Q: The target is the copper chaperone PCu(A)C from Alphaproteobacteria: MMRWMMTLLAGLLTAVAADAHEAAGQHGGRTTDVGAYHVELVAKGETVDLFVTNAKQEPVSAGGFKGAAILVLGGKATRIPLAPAEGNRLSGTAPMALGERPKGAVQLTGPDGATANGKLH

The starting antibody Fv, numbered sequentially along each chain, is: VH: QVQLVQSGAEVKKPGASVKVSCKGSGYTFTDYYIHWVRQAPGQRLEWIGEINPETGEAKYNQKFKGRVTLTVDISASTAYMELSSLRSEDTAVYYCARESNDPFLEHVLDIWGQGTLVTVSS VL: DVVMTQSPLSLPVTPGEPASISCRSSQSLVDDLGVNSLNWYLQKPGQSPQLLIYGASKRFSGVPDRFSGSGSGTDFTLKISRVEAEDVGVYYCMQVLQEPHTFGQGTKVEIK

Here is the predicted structure of the unmutated complex.
Amino acid sequence: MMRWMMTLLAGLLTAVAADAHEAAGQHGGRTTDVGAYHVELVAKGETVDLFVTNAKQEPVSAGGFKGAAILVLGGKATRIPLAPAEGNRLSGTAPMALGERPKGAVQLTGPDGATANGKLH
Amino acid sequence: QVQLVQSGAEVKKPGASVKVSCKGSGYTFTDYYIHWVRQAPGQRLEWIGEINPETGEAKYNQKFKGRVTLTVDISASTAYMELSSLRSEDTAVYYCARESNDPFLEHVLDIWGQGTLVTVSS
Amino acid sequence: DVVMTQSPLSLPVTPGEPASISCRSSQSLVDDLGVNSLNWYLQKPGQSPQLLIYGASKRFSGVPDRFSGSGSGTDFTLKISRVEAEDVGVYYCMQVLQEPHTFGQGTKVEIK
């Protein structure tokens, strides 16, 4: 099942120091650290998804989180709100179809009210 | 160093046109929007419009609708503002400014040109 | 258009003393995500405007920590905890929530 297989693969992927900036995540997106959490941003069409894992790379329920992706679209920083969806996913809609790797950042506010940011590479 | 350098001062008669240039250097010109802002003597700053230098698409303050045209020359890394049918009220310093594309610096004008004085007098 | 109103328009200060500048908007500057779309600029004598504060309260890189911004919605404040001679000039608030973007009248800060 996805959870126990992901633990083995996620451990190997996150142990590679070079992957902090260049590696694809488990959903084919970009990963970065945001406070106490690891996140993976997937931008496909107009959909922006953010998957949240803890320090042990285990999925964390999205309930109680607030998020935003700040993506540079057409040369402008554009804030896209991300709301809790199924499982560990937050999701939002961009105002236009997204390119492959728009420059950007992720903002995440956890259930405890603490907010942190992480830059996408 | 990142900078915007504008063309020199202009003196015009009412009804004429003026074209102010703004050359960007020290950065990738097409990665940043260029805004135009003016300041009449003793008056507040006034936003004129913005242009995407990659596509040439522009947006304008409706106050200037039909009189202002924003353009770019990508090969020269230069933006232009042309204002037509000049009136004495158009006497002002005209600034170009670069909008940051840093996702942490939303909606900021981080680099400004030195300004171009345009004087409209009969 | 969103009308921006600054007070005072003229602010003579004694060096080392605090200064406070008010900026009010004709409508809320809070966007759908809770971000206050207000920036502060300083225009020193003979110079172009320079960014001080963005998002109502965040200092731009290189801006001294004696500058602070606060406020939400329609009421915003720029404070200088101890005014220095280099702080003279005209301070403008700018709303960036909707087009056309608009500025306040400016507050001229000068040493008395």

A: All structures and binding outcomes here are computed predictions, not measurements.

Q: What does H:E106D, in the heavy chain's CDR-H3, do?

A: Computed binding goes down. In the template, the best design so far, H:Glu106 rests against the target's Ile70 and Arg79 and forms a salt bridge with that arginine. The mutant has no reliable pose. Aspartate keeps the charge but is one carbon shorter, so reach may matter.

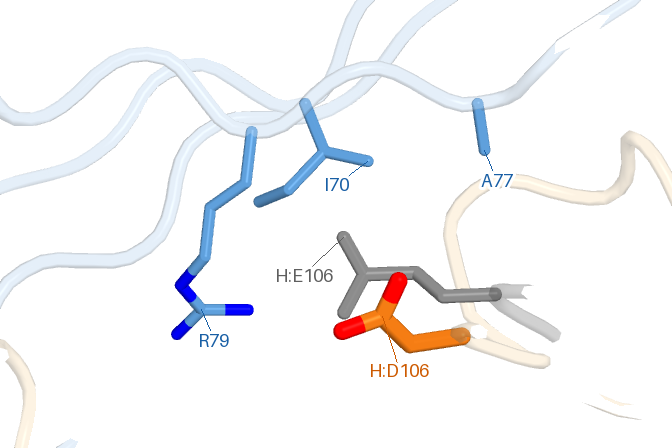
H:E106D near the target's Ile70 and Arg79, with the old side chain gray, the new one orange and target residues blue. In every panel, a dashed line is a polar contact in that particular model; the text goes by what most predictions agree on, which may be fewer bonds.

Q: What about methionine there, H:E106M?

A: It also scores below the template, and cannot be placed with confidence. Methionine has the length to reach the target's Ile70 but no charge to pair with Arg79. Together, these swaps suggest that the position needs both length and negative charge.

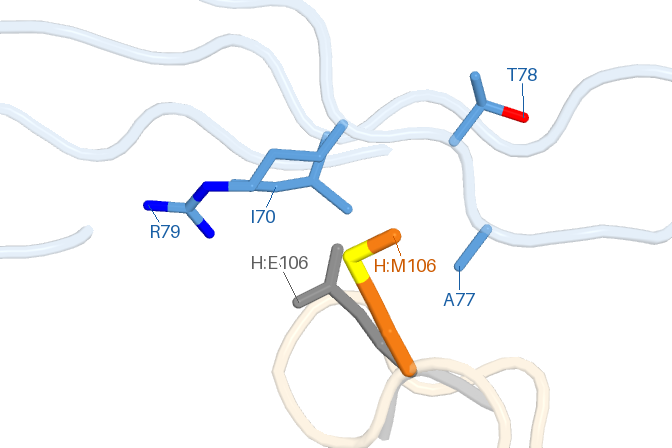
H:E106M beside the target's Ile70, Ala77 and Arg79.

Q: How does L:L33Q, in the light chain's CDR-L1, fare?

A: Computed binding drops. L:Leu33 lies against the target's Arg79 and Pro81. A long, flexible amide may replace that packing poorly, though the mutant's pose is too uncertain to tell.

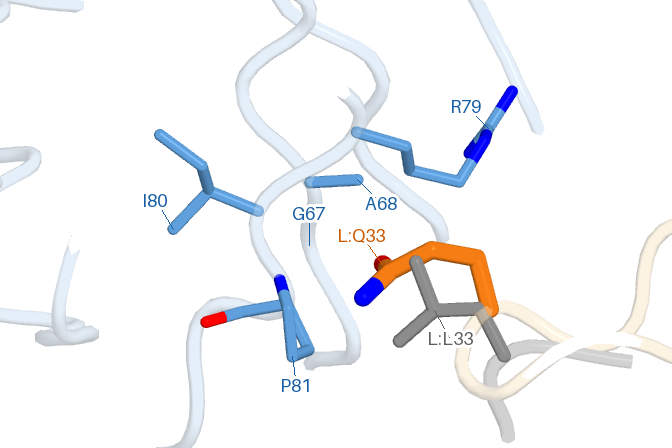
L:L33Q laid onto the template's pose, near the target's Ala68, Arg79 and Pro81.

Q: And H:N101Q, in CDR-H3?

A: This mutant scores below the template. H:Asn101 touches the target's Val72 and hydrogen-bonds to Lys103. Glutamine offers the same amide one carbon farther out, which could spoil that fit, but there is no dependable pose to confirm it.

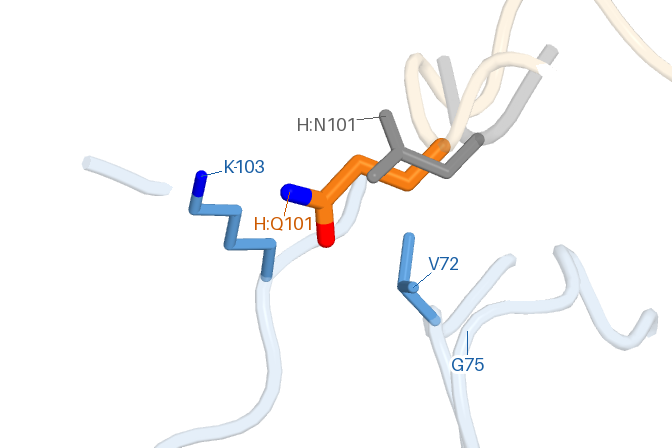
H:N101Q with the target's Val72, Gly75 and Lys103.

Q: What happens with H:E99Y, in the same loop?

A: Computed binding goes down. H:Glu99 lies along the target's Lys76 and makes a salt bridge with it. The tyrosine mutant settles into no clear pose, and losing the charge that pairs with the lysine is a likely cause.

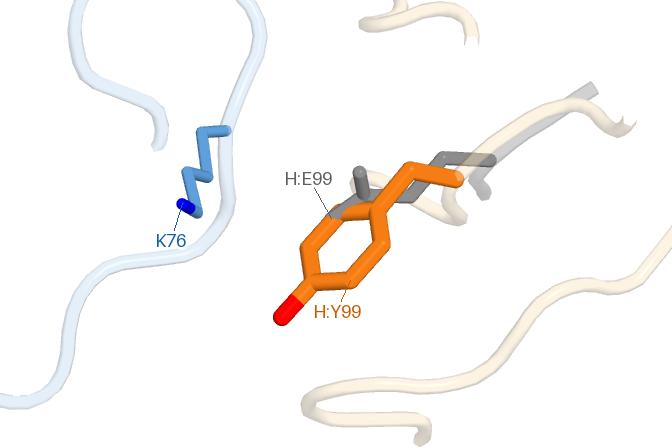
H:E99Y beside the target's Lys76.

Q: Back in CDR-L1, what does L:L33T do?

A: Computed binding goes up sharply, and this mutant becomes the template. L:Thr33 keeps leucine's contacts with the target's Arg79 and Pro81, adds one with Ala68, and hydrogen-bonds to Arg79. In this pose, a compact side chain with a hydroxyl seems to fit where the longer glutamine does not.

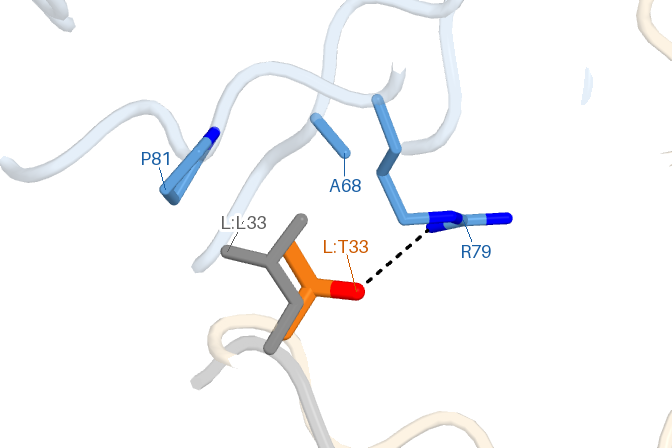
L:L33T with the target's Ala68, Arg79 and Pro81, the old binder laid onto the new pose.

Q: How about H:P103L, in CDR-H3?

A: It scores far below the new template. H:Pro103 nestles against the target's Ile70, Lys103, Gly104 and Ala105, and leucine trades Ala105 for Val72. Elsewhere, H:Asn101 loses its hydrogen bond to the target's Lys103, H:Phe104 leaves Lys119, and H:Glu106 leaves Ile70. New packing of H:Glu106 on the target's Arg79 and L:Asp32 on Pro81 does not compensate. Proline's rigid ring probably holds the loop in shape for its neighbours.

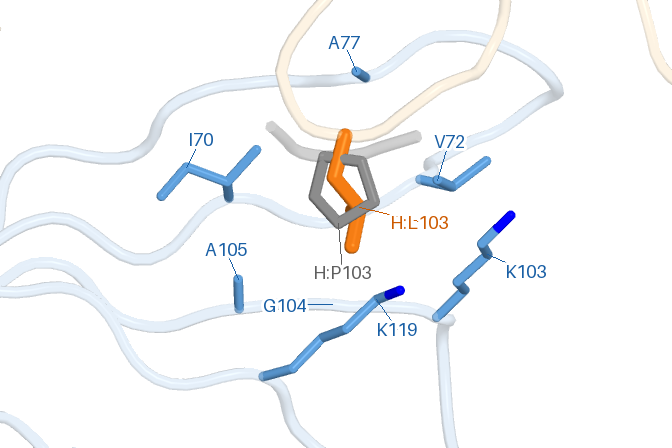
H:P103L among the target's Ile70, Val72, Lys103, Gly104 and Ala105.

Q: What does H:E99F give?

A: A large fall in computed binding. The salt bridge from H:Glu99 to the target's Lys76 disappears, and phenylalanine only grazes the lysine. Lys76 now pairs with L:Glu99 but also sits near the like charge of H:Lys59. As with tyrosine, an aromatic ring appears a poor substitute for the acid.

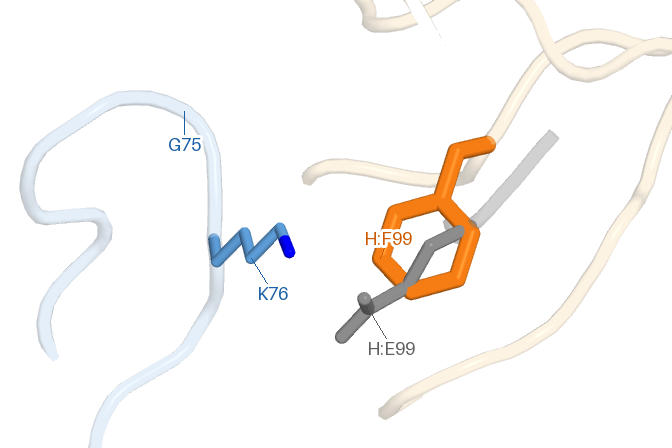
H:E99F near the target's Gly75 and Lys76.

Q: And H:H35G, in CDR-H1?

A: The mutant scores far below the template and has no trustworthy pose. H:His35 only brushes the target's Lys76, so direct contact does not explain a loss this large. This position usually helps support the loops near the junction of the two chains, and glycine may leave a cavity there.

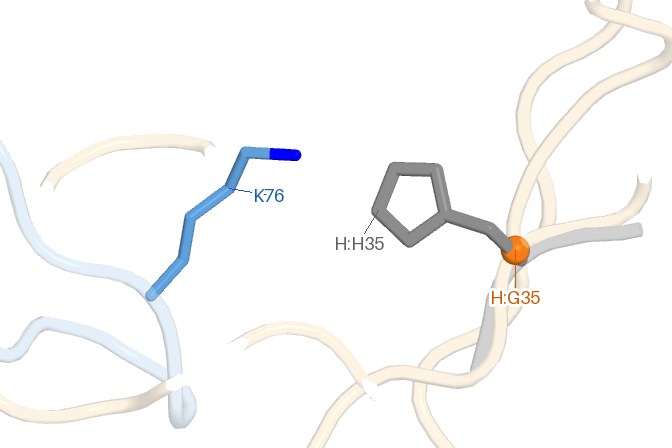
H:H35G with the target's Lys76.

Q: What comes of L:T33I?

A: Computed binding goes down. Isoleucine is branched like threonine but is larger and lacks the hydroxyl. It still touches the target's Arg79, but loses the hydrogen bond to it and the contacts with Ala68 and Pro81. That supports a role for threonine's size and hydroxyl in this setting.

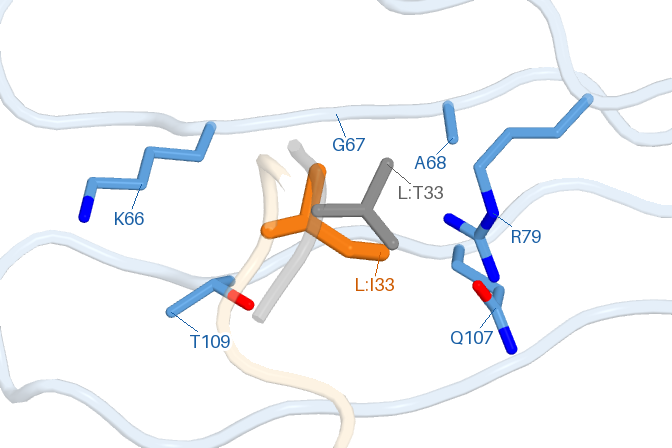
L:T33I near the target's Ala68, Arg79 and Gln107, the old binder laid onto the new pose.

Q: What about L:S37Y, farther along CDR-L1?

A: It scores above the template and takes its place, carrying L:L33T along. L:Ser37 has no lasting contact with the target, whereas tyrosine just reaches Arg79, and the pose shifts. So light a touch hardly explains the gain; the bulkier ring may act by changing how the antibody sits.

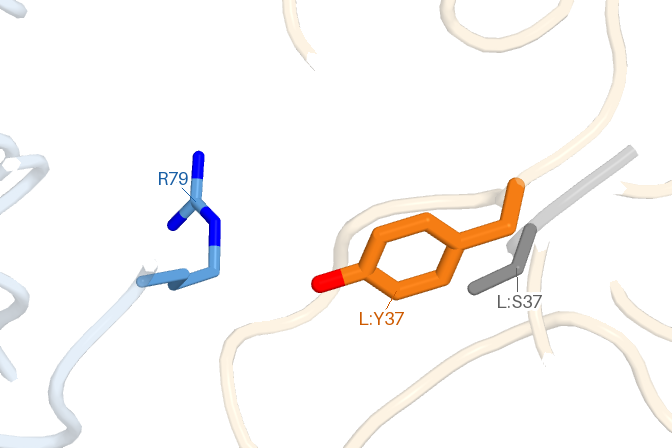
L:S37Y beside the target's Arg79.

Q: How do H:L105M, L:V35D and L:H101Y do together?

A: Computed binding goes down. In CDR-L1, L:Val35 leans on the target's Arg79, while aspartate forms a salt bridge with it and a hydrogen bond to Gln107. Neither residue at H:105, in CDR-H3, holds a target contact, and L:Tyr101, in CDR-L3, skims the target's Lys76 where histidine had no steady partner.

The target's Arg79 also gains a salt bridge from L:Asp31 and a hydrogen bond from L:Tyr37. L:Thr33 gains a hydrogen bond to the target's Gln107 but stops packing against Arg79 and Pro81. The new polar pairs may not repay the lost packing and the cost of shedding water, though no single swap can be blamed.

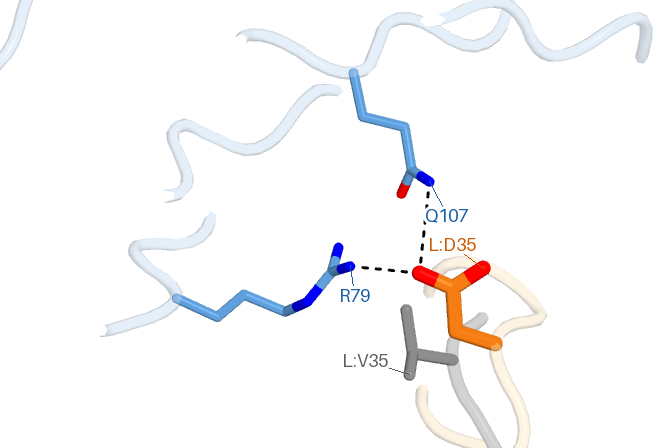
L:V35D with the target's Arg79 and Gln107.

Q: What does H:P53A, in CDR-H2, do?

A: Computed binding stays about level, so the template is kept. Neither proline nor alanine engages the target steadily, and the loop seems to tolerate either.

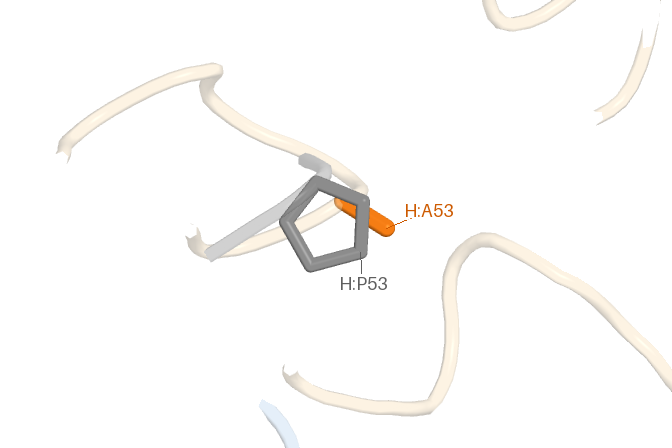
H:P53A, with no target residue close enough to draw.

Q: And H:N101D?

A: This one scores below the template. The hydrogen bond from H:Asn101 to the target's Lys103 becomes a salt bridge, so the contacts alone do not explain the drop. A charged group may cost more to take out of water than the pairing returns. With the glutamine result, this points to a short, neutral amide.

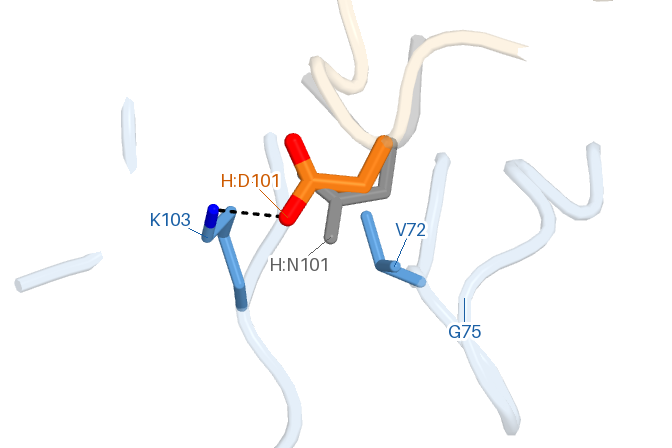
H:N101D near the target's Val72, Gly75 and Lys103.

Q: What happens when L:T33L, L:V35N and L:E99Q are combined?

A: Computed binding goes up, and the mutant becomes the template. L:Leu33 gives up threonine's contacts with the target's Ala68, Arg79 and Pro81 and settles against Lys66, Gly67 and Gln107, a different patch from the one leucine occupies in the starting design. L:Asn35 exchanges valine's packing on the target's Arg79 for a hydrogen bond to Gln107, while L:Tyr37 now hydrogen-bonds to Arg79. In CDR-L3, L:99 has no persistent target contact before or after.

The swaps come together, so none can take the credit alone. The best side chain at L:33 seems to depend on its neighbours and the pose.

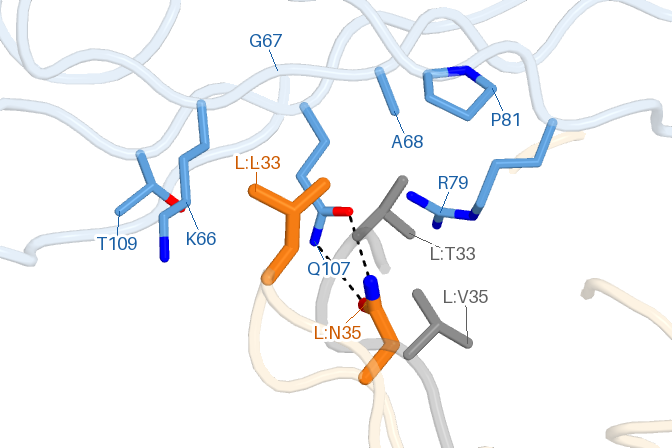
L:T33L and L:V35N among the target's Lys66, Gly67, Arg79 and Gln107.

Q: Which design is best overall?

A: That last mutant, which scores far above the start and has a confidently predicted interface. With leucine back at L:33, it differs from the start by L:V35N, L:S37Y and L:E99Q.

Its sequence is: VH: QVQLVQSGAEVKKPGASVKVSCKGSGYTFTDYYIHWVRQAPGQRLEWIGEINPETGEAKYNQKFKGRVTLTVDISASTAYMELSSLRSEDTAVYYCARESNDPFLEHVLDIWGQGTLVTVSS VL: DVVMTQSPLSLPVTPGEPASISCRSSQSLVDDLGNNYLNWYLQKPGQSPQLLIYGASKRFSGVPDRFSGSGSGTDFTLKISRVEAEDVGVYYCMQVLQQPHTFGQGTKVEIK

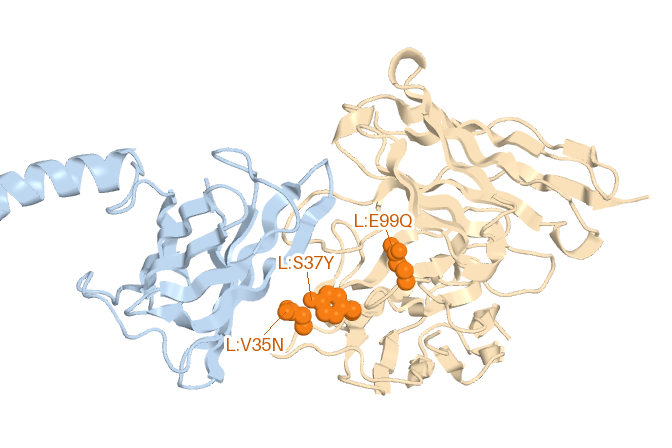
The whole final complex, with the target pale blue, the binder pale orange and side chains that differ from the start as orange spheres.

Q: So what does this target want from a binder?

A: The predictions favor acids facing two of its basic residues: H:Glu50 and H:Glu99 at Lys76, and the full reach of H:Glu106 at Arg79. At the target's Lys103 they prefer the short, neutral H:Asn101. Rigid H:Pro103 covers the target's Ile70 and Lys103 to Ala105. Two aromatics, neither varied here, add packing: H:Tyr33 on the target's Gly75 and Lys76, and H:Phe104 on Ala105, Asn117 and Lys119.

In CDR-L1, the favored arrangement has L:Tyr37 hydrogen-bonding to the target's Arg79, L:Asn35 to Gln107, and L:Leu33 lying against Lys66, Gly67 and Gln107. With the starting neighbours, a small hydroxyl side chain is preferred at L:33.

The predictions argue against aromatics at H:99, a shorter or uncharged residue at H:106, a longer or acidic one at H:101, leucine at H:103 and glycine at H:35. Even on this basic surface, an extra salt bridge does not guarantee better computed binding.